Designing a minibinder against a Balneolaceae sigma-70 factor

The target is an RNA polymerase sigma-70 factor from Balneolaceae, or possibly one domain of it.

Target sequence: MDSISDQQFSLWAKRIRNSDEQAFKAMFDATFENFVRYAWKYTKTKDSAMDIVQESFIKLWNIRERLDPAQSLKTYFYRMVKHKSLNYLRDVKIHTEDVTEMEIADSNLSILKDDDSESSKLLEPLKRWIDELPDRQQEAFKLSRYEGLTHEEIAEVMEVSPRTVNNHIGAALNHLQERYKKYKDHN

Starting binder sequence: MSLMEEILKKVKEALKLADKQGDIEKILAVLDQYIKAFSTDDPEAREKALKKVEEILKKLEEKEKQ

Co-folded model of the target and the binder:
Amino acid sequence: MDSISDQQFSLWAKRIRNSDEQAFKAMFDATFENFVRYAWKYTKTKDSAMDIVQESFIKLWNIRERLDPAQSLKTYFYRMVKHKSLNYLRDVKIHTEDVTEMEIADSNLSILKDDDSESSKLLEPLKRWIDELPDRQQEAFKLSRYEGLTHEEIAEVMEVSPRTVNNHIGAALNHLQERYKKYKDHN
Amino acid sequence: MSLMEEILKKVKEALKLADKQGDIEKILAVLDQYIKAFSTDDPEAREKALKKVEEILKKLEEKEKQ
């Protein structure tokens, strides 16, 4: 998903706080599938991810009058979805190593492999090198690349300092750079 | 030439330059835009992806002149 602007989320938040059902529906329609993809990295099935995101929207509506106008709705909702997804995993003790983001990327990139270019040959190694990242580095990196969040937004979602996020993403990029250099030396 | 064919052409050109410069961040950025464009049938989303790849390619070409 291209990042929906923080300004758009701010406009929705103002209207939703005032019980504007049309703004709530607009946010749901615009973001539901992307939040399902986000939740799916934590859950075993797409159906569970859909349930979690639906529950998150229900909670947002129920608490709408208490939304803090100084706080980003975007990061608040990402954090809500993350927390509900982690609670789901704890309650059902589901194994998460096979999360679908990589499967979706593989499916989407298969046509590129057919074109025989050196650039298409990078896709499988890159996926593997990202999977090698420590959990926190991998989370920060994916929030930045796949969800389009700024480092400050990532800090709010991960509940760490922006400096910690910068360090995680920097370390992730250094790892990828090192693996890329080794790949080029042997290929 | 279809929109997806033009995106692929620009993606290949950008990846070639980013690879020559050893710029993993731009390699990743270009691949992101290709994945986004490929995962949708929406022509407006595809046009946006093309414009972003062209911006990345332009920056790579400017660095080559330095």

Every structure and binding effect described here comes from computation, and none has been measured.

Step 1. I27A, in the binder's second helix, is predicted to weaken binding. Neither the starting design nor this variant settles into a reliable position on the target, so there are no contacts to compare. Alanine offers less hydrophobic surface than isoleucine, but that is only a possible explanation. The starting design remains the current lead.

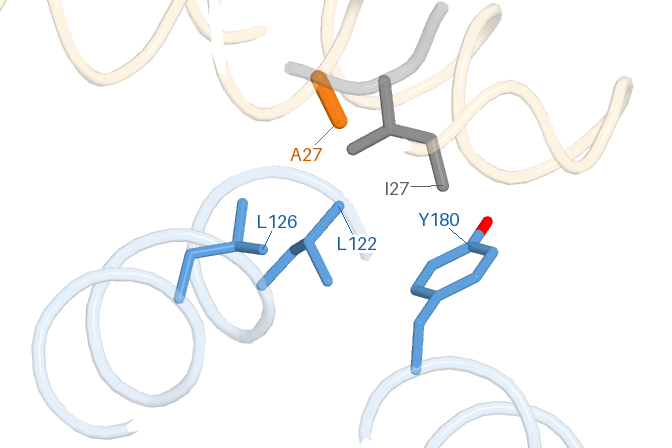
I27A near target Leu122, Leu126 and Tyr180, with the old side chain in gray, the new one in orange and target residues in blue. Only one of the repeated predictions is pictured each time, with dashes for its possible hydrogen bonds; some don't hold up in repeat predictions, and the text doesn't count them.

Step 2. With I24H, D32Q and K36L together, the modelled interaction gets weaker. These helix 2 substitutions make position 24 more polar and remove the charges at 32 and 36. The binder's placement is still uncertain, so the loss has no structural explanation, and all three are dropped.

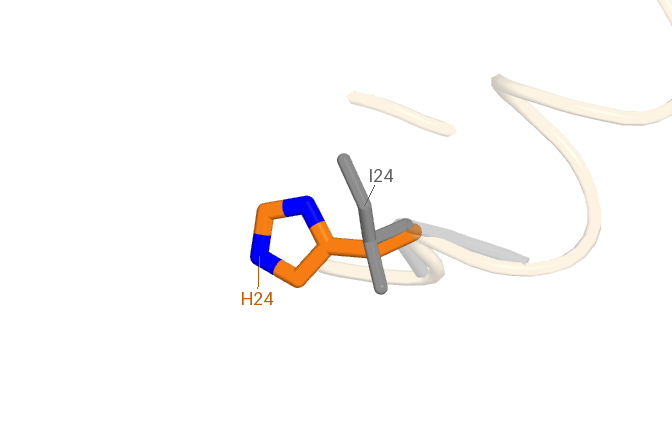
I24H, with the old binder overlaid on the new pose and no target residue close enough to draw.

Step 3. The combination of L28Y, D32H and S39D scores below the current lead. It adds two rings with polar groups to helix 2 and puts an acid near its end. Again no dependable binding mode emerges to show which substitution matters, and the starting sequence stays.

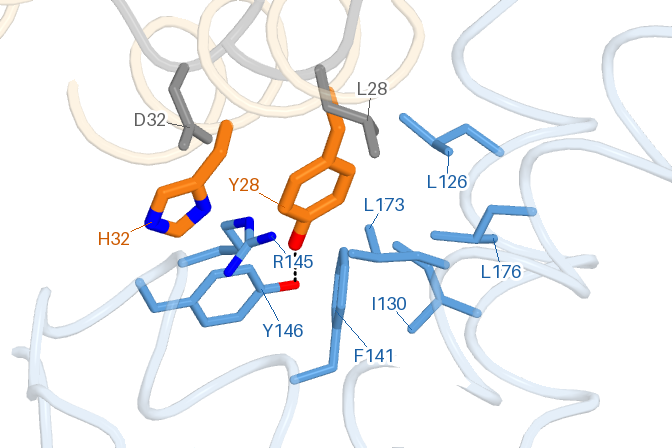
L28Y and D32H with target Leu126, Ile130, Phe141, Arg145, Tyr146, Leu173 and Leu176.

Step 4. L8M is predicted to be neutral. This is a conservative exchange in helix 1, from a branched hydrophobic side chain to a more flexible one of similar size. It leaves the docking unresolved and is not kept.

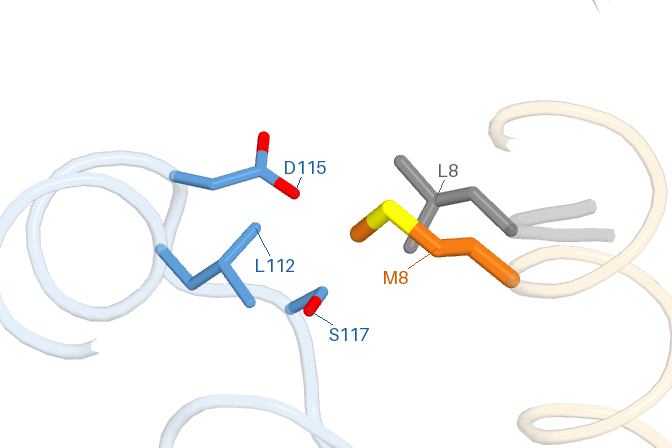
L8M beside target Leu112, Asp115 and Ser117.

Step 5. Making I24F, D32I and I35V at once is predicted to strengthen binding. The binder now has a well-defined position, with all three helix 2 residues against the target. Phe24 lies on target Leu176, Gln177 and Tyr180, Ile32 rests against target Phe141, Arg145 and Tyr146, and Val35 meets target Leu123. The chemistry is plausible: phenylalanine offers a broad nonpolar face to a leucine and a tyrosine, while isoleucine should be much easier than aspartate to bury beside aromatic rings. The substitutions arrive together, so none can take the credit alone. This variant becomes the current lead.

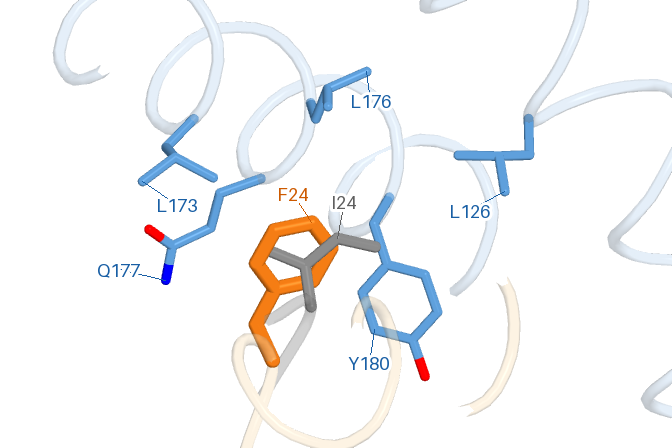
I24F among target Leu126, Leu173, Leu176, Gln177 and Tyr180.

Step 6. L31V, K36Y and F38H together score about level with the current lead. The binder shifts, and the contacts of position 31 move from target Leu122 and Leu126 to Leu123 and Leu126. Binder Lys36 lay against target Tyr146 and hydrogen-bonded to its backbone, whereas Tyr36 leans on target Arg37. Binder Phe38 had a backbone hydrogen bond to target Asn108 and covered that residue, Leu109 and Leu112, but His38 only grazes target Ser110 and Ile111. Elsewhere, binder Phe24 gains target Leu126, Lys12 leaves target Ser117, and Thr40 and Arg46 lose hydrogen bonds to target Asn108. Either these contacts contribute little or the gains offset the losses. The current lead is unchanged.

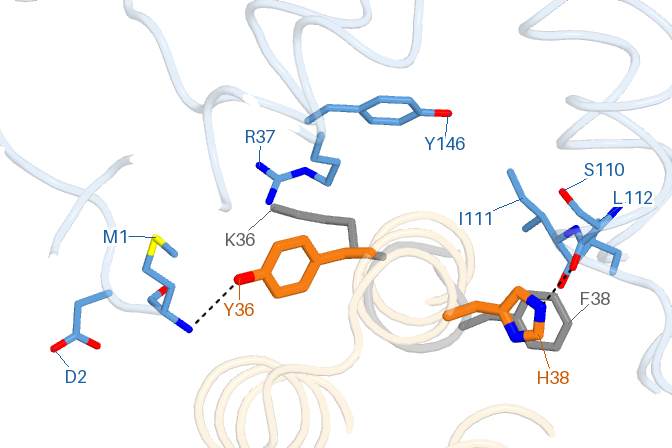
F38H and K36Y with target Asp2, Arg37, Ser110, Ile111, Leu112 and Tyr146.

Step 7. F24Y is predicted to be deleterious. The new ring keeps target Gln177 and Tyr180 but loses Leu176. Although binder Val35 picks up target Leu126, Glu25 loses its salt bridge to target Arg145, Leu28 comes off target Phe141, and Thr40 gives up its backbone hydrogen bond to target Asn108. The only chemical difference is a hydroxyl, which probably adds length and polarity that this site accommodates poorly, unsettling the neighboring contacts too. Phe24 stays.

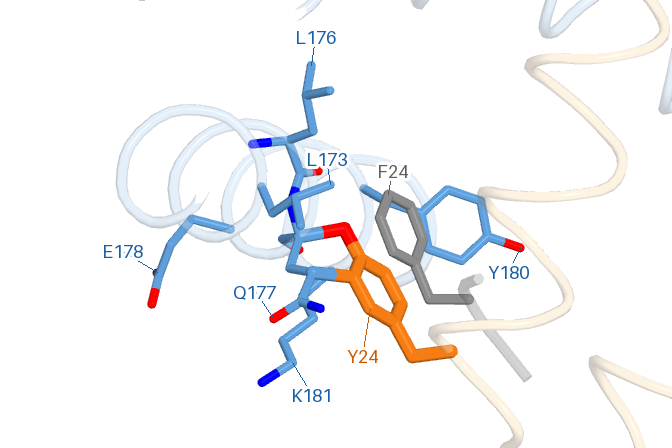
F24Y against target Leu173, Leu176, Gln177 and Tyr180.

Step 8. When I32Y, R46L and K48T are combined, the modelled interaction gets much weaker. The variant can no longer be placed reliably. In the current lead, Ile32 sits against target Phe141, Arg145 and Tyr146, while Arg46 and Lys48, both in helix 3, hydrogen-bond to target Asn108 and Ser3 respectively. Tyrosine may crowd the first site, and the shorter helix 3 side chains are unlikely to preserve those bonds. The causes cannot be separated here, and the set is discarded.

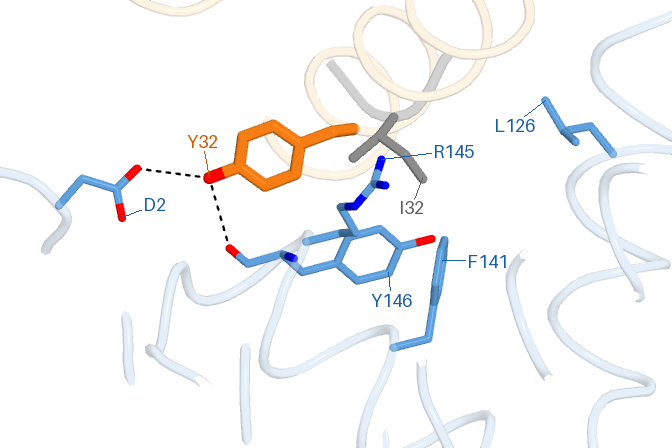
I32Y with target Asp2, Leu126, Phe141, Arg145 and Tyr146.

Step 9. F24K is far inferior by the score. The ring that covered target Leu176, Gln177 and Tyr180 is gone, and the binding mode becomes uncertain. Lysine lacks a flat face and brings a charge that is costly to bury. Taken with the tyrosine result, this suggests that the site prefers a fully nonpolar side chain. The current lead keeps Phe24.

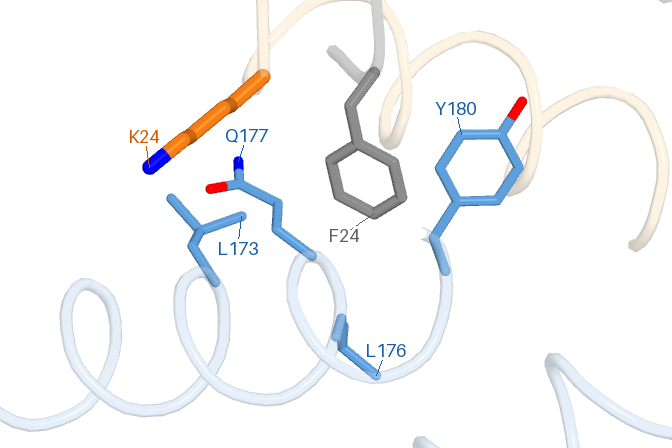
F24K beside target Leu173, Leu176, Gln177 and Tyr180.

Step 10. V11E, D19Q and L28W are jointly predicted to weaken binding sharply. No trustworthy arrangement of the complex remains. In the current lead, Val11 of helix 1 only brushes target Ser119, but Asp19 forms a hydrogen bond to target Tyr180 and a salt bridge to target Lys184, and Leu28 nestles against target Phe141 and Leu176. Glutamine cannot make that salt bridge, tryptophan may be too large for the leucine's space, and glutamate at 11 could disturb the binder's own packing. Any of these might be responsible, and none is carried forward.

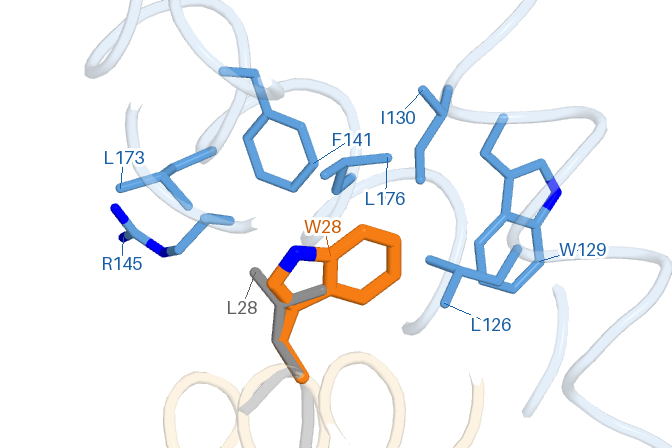
L28W, with the variant overlaid on the earlier design's pose, near target Leu126, Trp129, Ile130, Phe141, Arg145 and Leu176.

Step 11. S39N is predicted to be beneficial. Neither serine nor asparagine makes a persistent target contact from this spot at the end of helix 2. Binder Val35 gains target Tyr146, while Phe38, Thr40 and Arg46 all lose hydrogen bonds to target Asn108. The contacts do not really explain the gain, though they suggest that those bonds to Asn108 are dispensable. Asn39 joins the current lead.

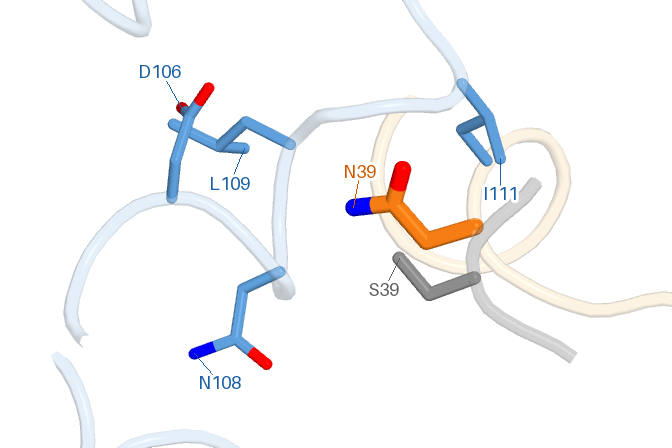
S39N near target Asp106, Asn108, Leu109 and Ile111.

Step 12. The variant with D19F, Y34M and F38Y scores far below the current lead. The binder changes position. Phe19 lies against target Glu118, Leu122 and Tyr180, but gives up the aspartate's hydrogen bond to Tyr180 and salt bridge to Lys184. Met34 keeps target Ser119 and Leu123, losing Leu122 and the tyrosine's hydrogen bond to Ser119. Position 38 trades target Ile111 and Leu123 for Asn108 and Leu109, keeping Leu112 and adding a backbone hydrogen bond to Asn108. Binder Lys48 also comes against target Asp2 and Ser3, while Val35 leaves target Tyr146. Both this step and step 10 remove Asp19, which hints that its polar contacts matter, although neither isolates it. The set is dropped.

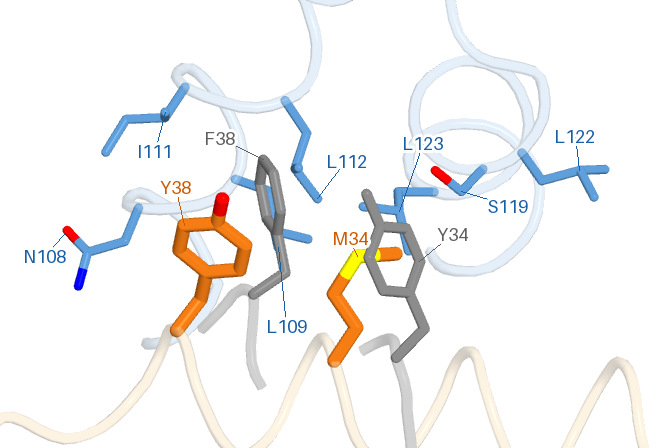
F38Y and Y34M with target Asn108, Leu109, Ile111, Leu112, Ser119, Leu122 and Leu123.

Step 13. F24Y, now made with Asn39 present, is predicted to be strongly deleterious. Where Phe24 rested on target Leu176, Gln177 and Tyr180, the tyrosine variant has no dependable placement at all. The direction matches step 7, supporting the idea that the hydroxyl is unwelcome, though the contacts do not show why the penalty is larger here. Phe24 is retained.

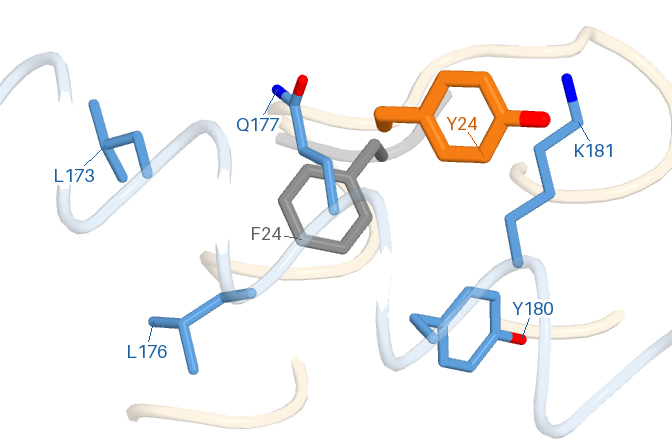
F24Y with target Leu173, Leu176, Gln177, Tyr180 and Lys181.

Step 14. With E25D, I27K and I32V, the modelled interaction becomes far weaker. Once more the binder's position is unresolved. In the current lead, Glu25 makes only glancing contact with target Arg145 and Leu173, Ile27 lies against target Tyr180, and Ile32 covers target Phe141, Arg145 and Tyr146. Lysine at 27 puts a charge into a hydrophobic contact, valine may underfill the site at 32, and aspartate is a poorer helix former than glutamate. The blame cannot be divided among them, and the current lead stands.

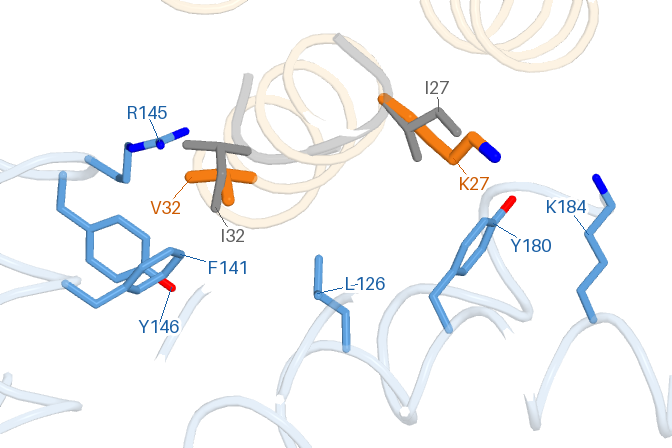
I32V and I27K with target Leu126, Phe141, Arg145, Tyr146, Tyr180 and Lys184.

Step 15. L31Y is superior by the score. Binder Leu31 contacted target Leu122, whereas Tyr31 stretches along target Leu123, Leu126, Lys127 and Ile130. The binder shifts, bringing helix 1 into new contacts: Lys12 with target Ser119, Leu15 with target Leu123, and Asp19 with target Leu122. In exchange, binder Ile32 leaves target Phe141, and Lys36 loses its hydrogen bond to the target Tyr146 backbone. The likely advantage is that the larger ring covers a hydrophobic stretch of helix that neither leucine nor the valine of step 6 spanned. Tyr31 enters the current lead.

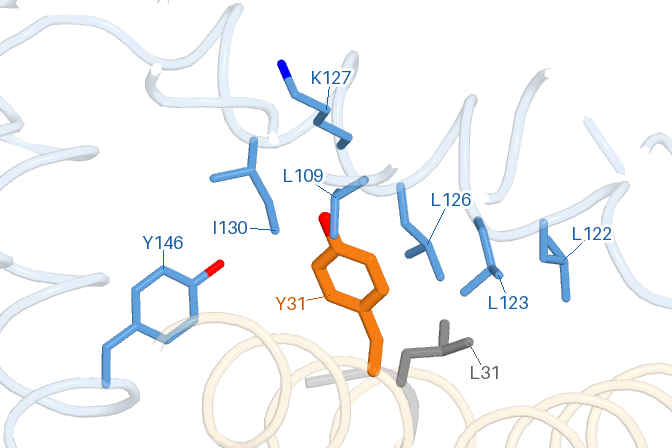
L31Y with target Leu122, Leu123, Leu126, Lys127 and Ile130.

Step 16. I32Y on its own is predicted to weaken binding. Tyr32 keeps the isoleucine's contacts with target Arg145 and Tyr146 and also reaches Phe141, but binder Leu28 loses its own contact with that residue. Binder Lys12 moves its side-chain contact from target Ser119 to Ser120, forming a backbone hydrogen bond with Ser119. The bulky ring appears to displace a neighbor, which would also fit step 8. An added contact need not help if it costs an existing one, and Ile32 stays.

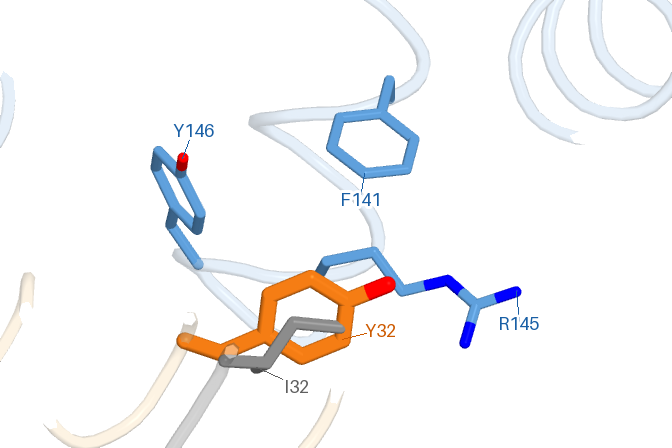
I32Y against target Phe141, Arg145 and Tyr146.

The best design overall is the one from step 15, carrying I24F, L31Y, D32I, I35V and S39N. It scores far above the starting design, and its interface is predicted with confidence.

Final binder sequence: MSLMEEILKKVKEALKLADKQGDFEKILAVYIQYVKAFNTDDPEAREKALKKVEEILKKLEEKEKQ

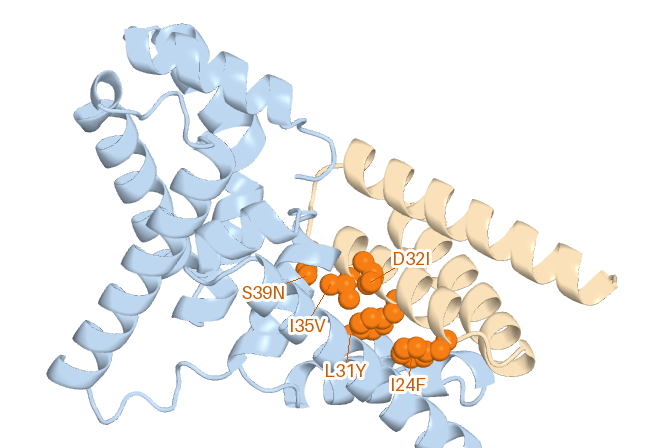
The whole final complex, with the target in pale blue, the binder in pale orange and the side chains that differ from the start as orange spheres.

For this target, the predictions favor a binder that presents a largely hydrophobic face on helix 2. The best-supported choices are phenylalanine at 24, against target Leu126, Leu176, Gln177 and Tyr180, and tyrosine at 31, along target Leu123, Leu126, Lys127 and Ile130. Around them, the model favors moderately sized aliphatic residues: Ile27 on target Leu122, Leu126 and Tyr180, Leu28 on target Phe141 and Leu176, Ile32 on target Arg145 and Tyr146, and Val35 on target Tyr146. Binder Tyr34 and Phe38 extend this face toward target Leu109, and Leu15 from helix 1 adds cover over target Leu123.

Polar residues border that face in the model. Binder Asp19 pairs with target Tyr180 and Lys184, and Lys36 with target Asp2 and the Arg145 backbone, although Lys36 was replaced at no net cost in one combination. Asparagine is favored over serine at 39 and ends up against target Arg37, while hydrogen bonds to target Asn108 look expendable.

The predictions argue most clearly against a hydroxyl or positive charge at 24 and against tyrosine at 32. With less certainty, since these were only tried in combinations, they also discourage large rings at 28, lysine at 27 and removing the acid at 19.